We start with a 94-residue minibinder that lays two of its helices against a largely helical surface of its target, a TetR/AcrR family transcriptional regulator C-terminal domain-containing protein from Actinomycetes.

The target's sequence: MAGARPPNTPTLARIPEYGLRALEDSGLSLPQAATVIYTAVHYTFGHVIEEQDSADAQLTKEFERAYPTVARTMTEGRRAGLTATDVFDAGLSLIIGKQ

The starting binder: MRRRRRRRIRATLAKQRKTLRRYERAAERIRNPRRRRRLEEFLRELEEFLDELEEDIDDDDDEDDLYEFALMNSYLSIARGALVKPRRRRRRRR

Predicted complex (target, then binder):
Amino acid sequence: MAGARPPNTPTLARIPEYGLRALEDSGLSLPQAATVIYTAVHYTFGHVIEEQDSADAQLTKEFERAYPTVARTMTEGRRAGLTATDVFDAGLSLIIGKQ
Amino acid sequence: MRRRRRRRIRATLAKQRKTLRRYERAAERIRNPRRRRRLEEFLRELEEFLDELEEDIDDDDDEDDLYEFALMNSYLSIARGALVKPRRRRRRRR
């Protein structure tokens, strides 16, 4: 895909190797540790692409009428002061589990 | 625009390094030697990743920088998860 490079080169296995070791010794099975790490990696990639592809999109009246719940989540997020980073961190917490 | 963005990136890298140092100190308190060593090795690799990100600020590849920056946060969150002692009942017998 032009414009974005997925993280699938062999050099990107180095950090996950050590992360997998640490998670396993903290009590996860290897399948569980892999799910955490690679889901987080794929989530990170998707989040960055979505953030880069969404220009300064503005809510139109047409959009609000067609998709009122989506529009409301956008409006409520701005009122609460949620940044894209805040949403990303919340998603990571779901993937990794409770602190 | 580019100047403001670079300043934000530098601030986040500094915060990430501060977090990494905090996790390094927490790892030193882990009693199990193998768990401690594995976590310290992971944190060392994350520090190397941070060093590479800091060098990449000067090269200004916007897309790679943003992804790797977010990825560093993800790896720090994973390290925090590994630092939390197992909540599985290990020391409760009797």
């Amino acid at each position: 895909m032009a414009g974005a490079r997925p993280p699938n080169t062999p050099t990107l296995a180095r950090i996950p190797e050590y992360g997998l070791r640490a998670l396993e010794d903290s009590g996860l099975s290897l399948p569980q540790a892999a799910t955490v790490i690679y889901t987080a990696v794929h989530y990170t990639f998707g989040h960055v692409i979505e953030e880069q592809d969404s220009a300064d999109a503005q809510l139109t009246k047409e959009f609000e009428r067609a998709y009122p719940t989506v529009a409301r989540t956008m409006t409520e997020g701005r009122r609460a002061g949620l940044t894209a980073t805040d949403v990303f961190d919340a998603g990571l917490s779901l993937i990794i589990g409770k602190q | 625009m580019r100047r403001r963005r670079r300043r934000r990136i530098r601030a986040t890298l500094a915060k990430q390094r501060k977090t990494l140092r905090r996790y390094e100190r927490a790892a030193e308190r882990i009693r199990n030697p193998r768990r401690r060593r594995r976590l310290e090795e992971f944190l060392r690799e994350l520090e190397e990743f941070l060093d590479e990100l800091e060098e990449d600020i000067d090269d200004d590849d916007d897309e790679d920088d943003l992804y790797e920056f977010a990825l560093m946060n993800s790896y720090l969150s994973i390290a925090r998860g590994a630092l939390v002692k197992p909540r599985r009942r290990r020391r409760r017998r009797r």

The binder's second helix pairs charges with the target's Arg14, Arg21 and Asp25, and rests Phe42 on the target's Tyr18, Gly19 and Ala22. Its third helix covers a mostly nonpolar patch that includes the target's Leu23, Ile37, Phe88 and Leu92. Every structure and outcome here comes from computation, and none from experiment. We compare each candidate with the baseline, the best design so far.

With R34Y and S74K, the predicted association seems to hold. Binder position 34 gives up its salt bridge to the target's Asp25. Lys74 loses the serine's hydrogen bond to the target's Thr44 but reaches Ala40, Tyr43 and Phe88. Gains and losses may cancel, and we keep the starting design.

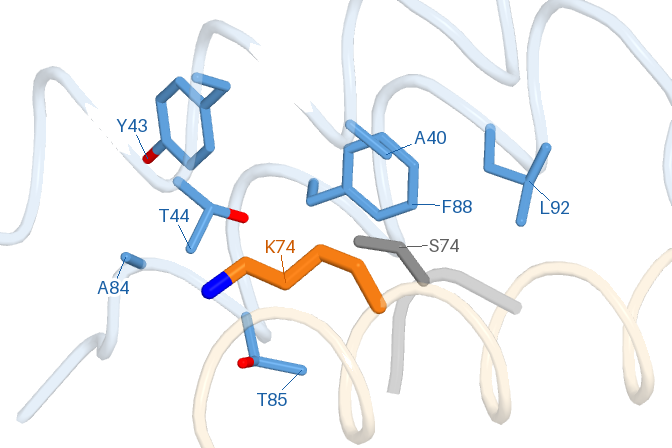
S74K near the target's Ala40, Tyr43, Thr44 and Phe88, with the old side chain gray, the new one orange and target residues blue. In every panel, a dashed line is a polar contact in that particular model; some don't hold up in repeat predictions, and the text doesn't count them.

The R34E substitution hurts predicted binding. Where arginine pairs with the target's Asp25, glutamate puts one negative charge beside another, so repulsion is the likely cause. The salt bridge from binder Glu41 to target Arg21 also goes.

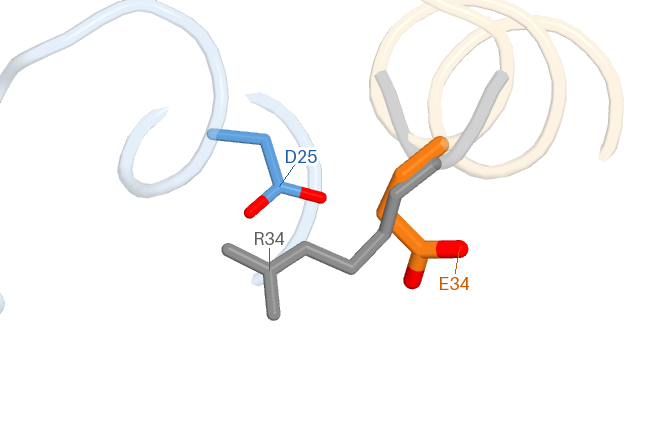
R34E beside the target's Asp25.

Computed affinity following E45D and S77Y turns out far lower. In the baseline, binder Glu45 forms a salt bridge with target Arg14, and binder Ser77 lies against target Leu92. The candidate cannot be placed reliably, so we have no new contacts to read. Aspartate may fall short, or tyrosine may crowd the interface.

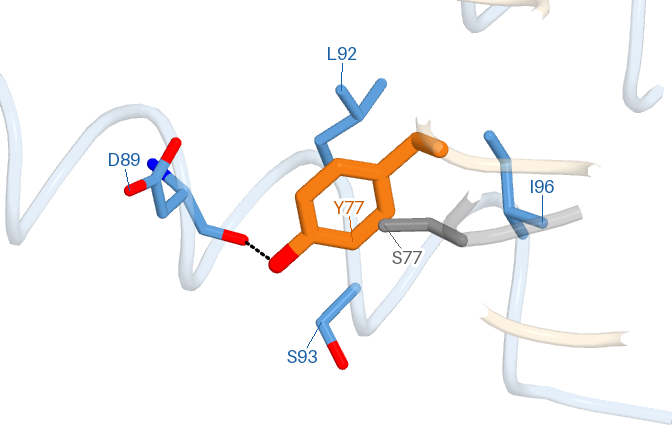
S77Y with the target's Asp89, Leu92, Ser93 and Ile96.

If you make L71V, modelled binding goes down. Leucine sits against the target's Thr44, which the shorter valine hardly reaches. The binder's Tyr67 also loses the target's Thr44 and Val48, and its Ala70 loses the target's Phe88, suggesting that leucine helps seat this whole stretch of helix.

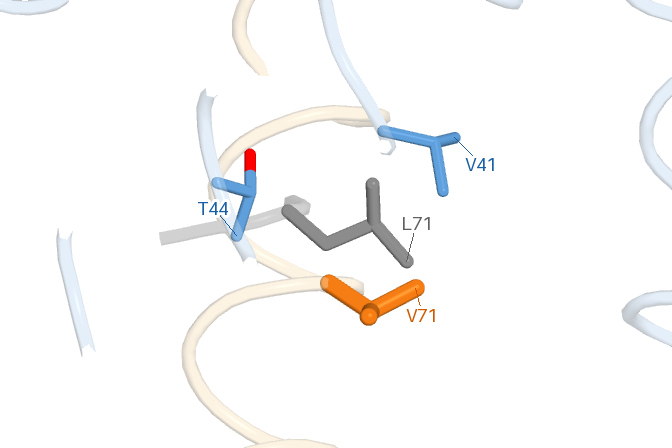
L71V with the target's Val41 and Thr44.

Were the binder to take on L71W and S77W, the expected result would be a large loss of binding. The original residues lie against the target's Thr44 and Leu92, respectively, and with two tryptophans no dependable arrangement emerges. Excess bulk is plausible, though we cannot say at which position.

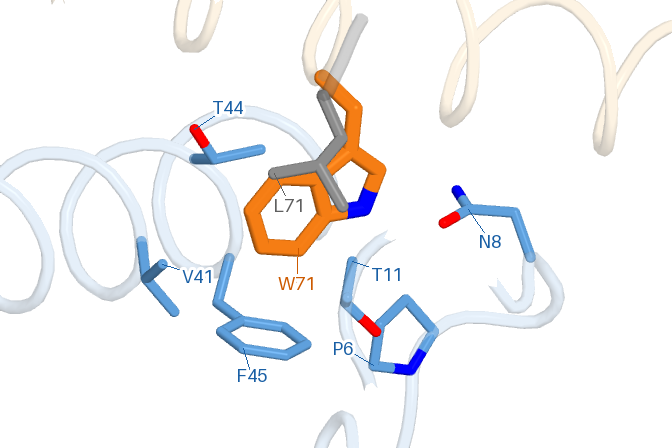
L71W among the target's Thr11, Val41, Thr44 and Phe45.

Here is the binder carrying R34K and R80S, which roughly matches the baseline in predicted binding. Lysine keeps the positive charge and the salt bridge to the target's Asp25. Binder position 80 goes from having no lasting contact to grazing the target's Lys98. Neither substitution is carried forward.

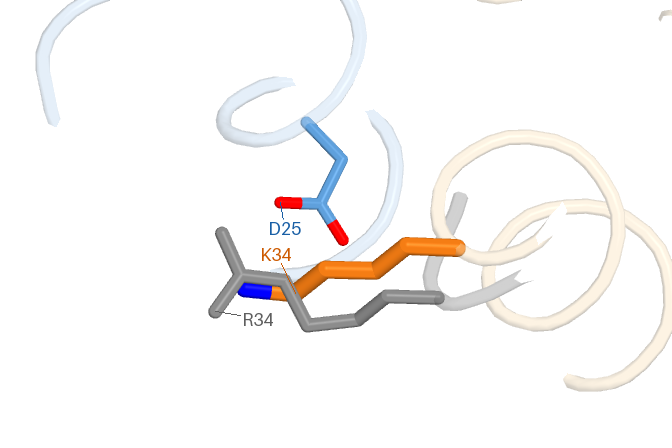
R34K beside the target's Asp25.

With E63G, the modelled association appears to hold. The binder's Glu63 only brushes the target's Gly3 and Gln52, so there is probably little to lose when glycine drops those contacts. The bridge from binder Glu41 to target Arg21 disappears too, at no evident cost.

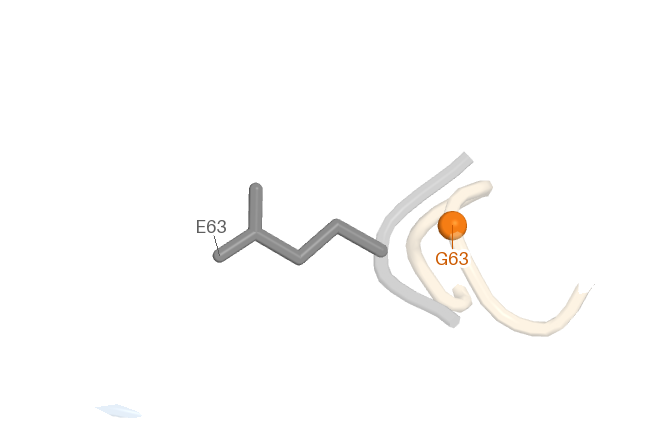
E63G, with the old binder laid onto the new pose and no target residue near enough to draw.

The E41W and Y75Q pair hurts predicted binding badly, leaving no trustworthy placement. In the baseline, binder Glu41 meets the target's Tyr18 and Arg21, while binder Tyr75 covers the target's Ile15 and Pro16. Polar glutamine may be a poor replacement for a ring on that nonpolar surface, but the bulky tryptophan could also be responsible.

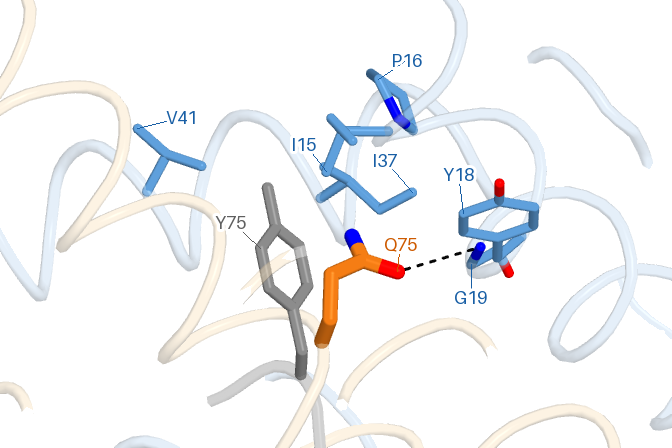
Y75Q with the target's Ile15, Pro16, Ile37 and Val41.

Predicted affinity following D64P and I78R turns out much lower, and the binder's position becomes uncertain. Its Asp64 only skims the target's Arg5, whereas its Ile78 nestles among the target's Leu23, Ile37 and Ile96. Burying a charge there should be costly, although proline might also disturb the helix.

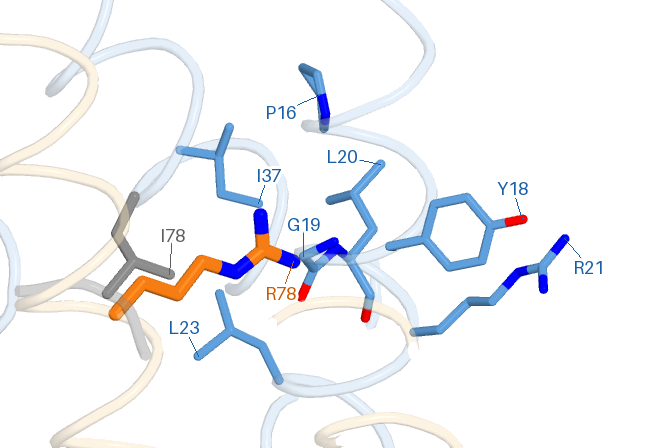
I78R laid onto the earlier design's pose, near the target's Gly19, Leu20, Leu23 and Ile37.

If you make L66M, computed binding stays about where it is. Leucine lightly touches the target's Val48 and Gln52, and methionine just reaches Val48. One nonpolar side chain seems to serve as well as the other at this edge, and the baseline stands.

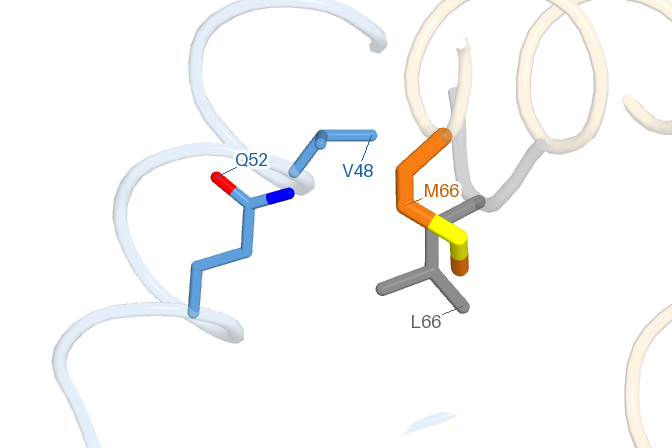
L66M with the target's Val48 and Gln52.

Were the binder to adopt E63F and S74Y, we would expect a severe loss of binding. Binder Glu63 is peripheral, but Ser74 hydrogen-bonds to the target's Thr44 and touches its Leu92. The candidate yields no credible complex. A rigid ring at 74 may not fit where flexible lysine does, though we cannot separate that from the phenylalanine's effect.

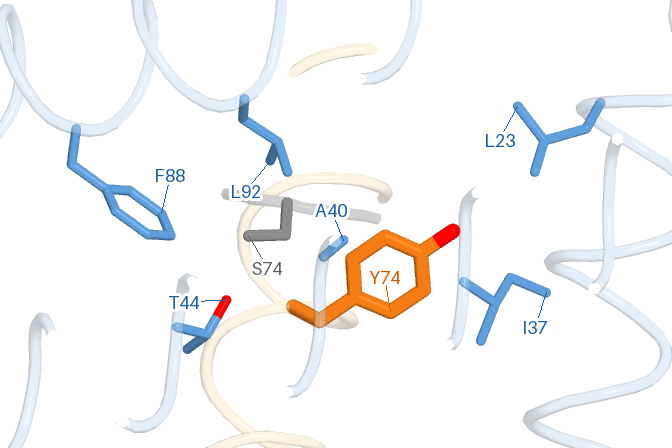
S74Y among the target's Ala40, Thr44, Phe88 and Leu92.

Now take the binder carrying F42L and D64R, which falls far below the baseline in modelled binding and finds no clear seat. Leucine may fail to cover the target's Tyr18, Gly19 and Ala22 as the flat phenylalanine ring does. Arginine at binder position 64 could also be unwelcome near the target's Arg5.

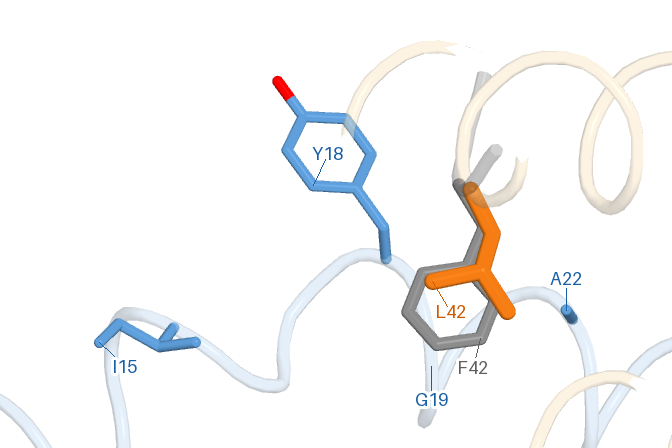
F42L with the target's Ile15, Tyr18, Gly19 and Ala22.

With L46Q and Y67W, the predicted association seems to deteriorate sharply. In the baseline, binder Leu46 touches target Ile15, and binder Tyr67 lies on the target's Thr44, Phe45 and Val48. The new complex is too uncertain to interpret, but glutamine may spoil a nonpolar contact, and tryptophan may be too large. Our baseline is still the starting design.

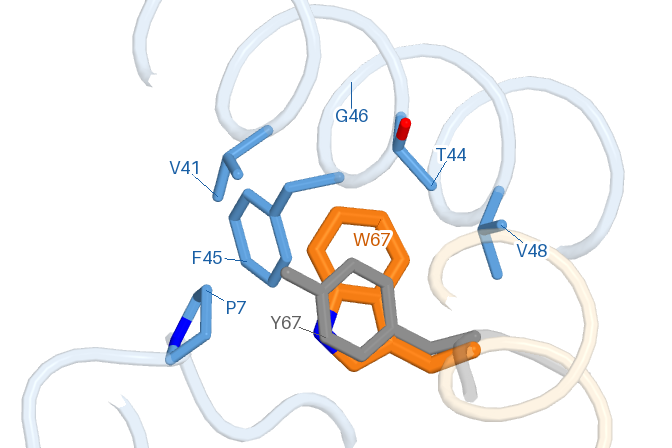
Y67W laid onto the earlier design's pose, near the target's Thr44, Phe45 and Val48.

The R38S substitution helps predicted binding. Arginine lies against the target's Arg21 and forms a salt bridge with its Asp25, while serine hydrogen-bonds to that same aspartate. Elsewhere, binder Arg35 reaches target Ser26, and binder Tyr75 gains a hydrogen bond to the backbone of target Thr11. Removing a long, positive side chain beside Arg21 may let the helix settle. This becomes the baseline.

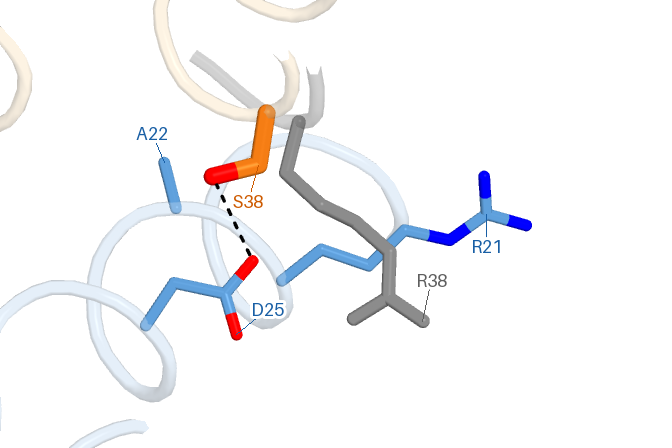
R38S with the target's Arg21, Ala22 and Asp25.

Modelled affinity following A70Y and S74A turns out higher. In the baseline, binder Ala70 makes only glancing contacts. Tyrosine spreads across the target's His47, Val48, Glu51 and Phe88, and hydrogen-bonds to Glu51. Binder Ala74 gives up the hydrogen bond to target Thr44 but stays against Leu92. The ring plausibly fills unused space, though the credit belongs to the pair, and we carry both forward.

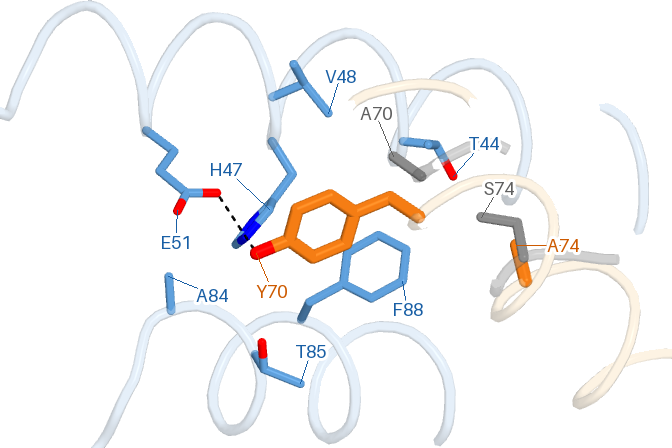
A70Y and S74A with the target's Thr44, His47, Val48, Glu51 and Phe88.

If you make Y67L and G81L, predicted binding goes up. Binder Leu67 keeps the tyrosine's contacts with the target's Phe45 and Val48 but lets go of Thr44. At binder position 81, where glycine scarcely meets the target, leucine engages Leu23, Val36, Ile96 and Gln99. Binder Ile78 loses target Ile96, while binder Leu71 picks up target Thr11. Burying more nonpolar surface may explain the gain, and leucine also favors a helix more than glycine does. Both substitutions enter the baseline.

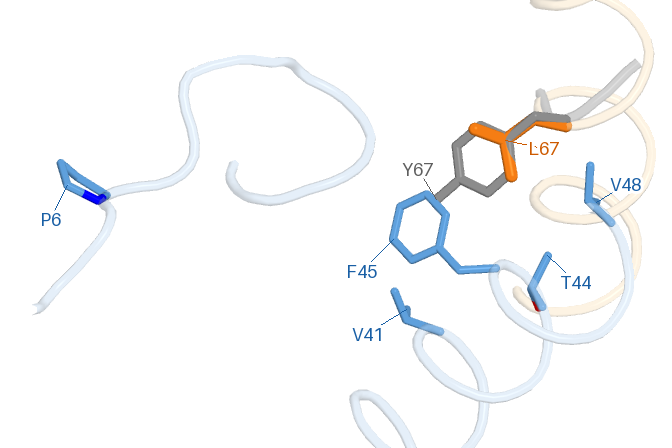
Y67L with the target's Thr44, Phe45 and Val48.

Were the binder to take on E52S and D64P, computed binding would be essentially unchanged, so we keep neither. These positions have no lasting contact with the target before or after. Proline's acceptability here points toward I78R as the trouble in the earlier pairing, although the baseline now differs.

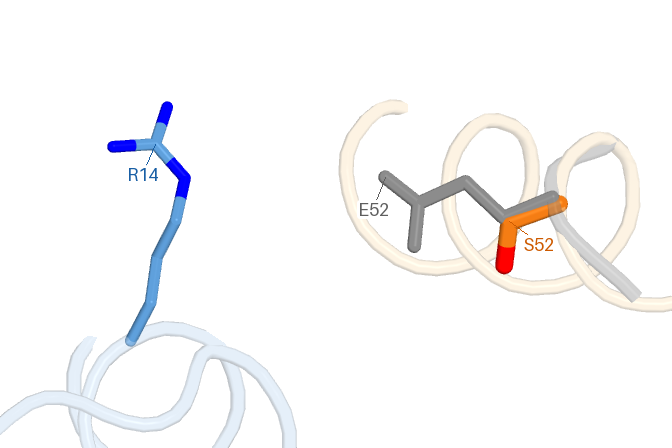
E52S with the target's Arg14.

Here is the binder carrying E45Q and E52S, which about equals the baseline in predicted binding. Binder Gln45 loses the salt bridge to the target's Arg14 yet still lies against Arg14 and Tyr18, and position 52 remains out of contact. Reach may matter more than charge at 45. The baseline stays.

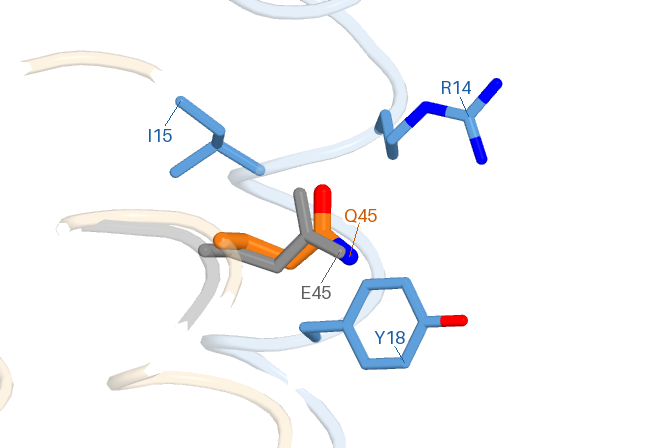
E45Q with the target's Arg14, Ile15 and Tyr18.

The best design overall therefore carries R38S, Y67L, A70Y, S74A and G81L. It is predicted to bind far better than the start, with a confidently modelled interface.

Its sequence: MRRRRRRRIRATLAKQRKTLRRYERAAERIRNPRRRRSLEEFLRELEEFLDELEEDIDDDDDEDDLLEFYLMNAYLSIARLALVKPRRRRRRRR

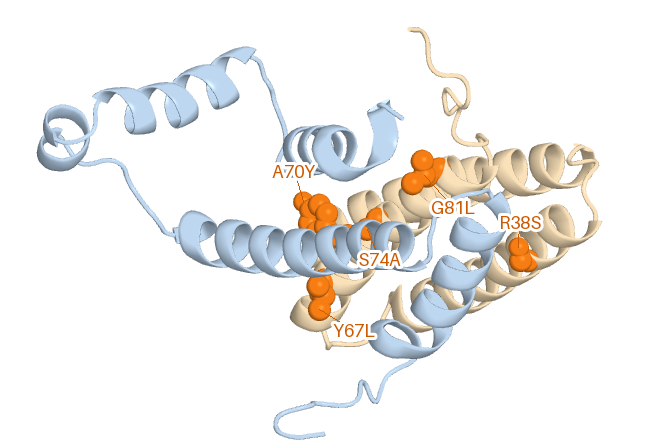
The whole final complex, with the target pale blue, the binder pale orange and side chains that differ from the start as orange spheres.

So what does this target want? Along the binder's third helix, the predictions favor broad nonpolar coverage: leucines at 67, 71 and 81, isoleucine at 78, and tyrosines at 70 and 75, which add hydrogen bonds to the target's Glu51 and the backbone of its Thr11. Between them, small residues at 74 and 77 face the target's Leu92. The gains on this helix come in pairs, so their individual shares remain unknown.

Along the second helix, the favored design has phenylalanine at 42 and glutamate at 45 against the target's Tyr18, with glutamine apparently acceptable at 45. Facing the target's Asp25, the predictions prefer serine to arginine at binder position 38, and accept arginine or lysine at 34.

They argue against a negative charge at binder position 34 and against shortening Leu71 to valine. More tentatively, because the evidence comes from paired substitutions, they discourage large rings at 71, 74 and 77, tryptophan at 41 or 67, a smaller side chain at 42, and polar or charged replacements at 46, 75 and 78.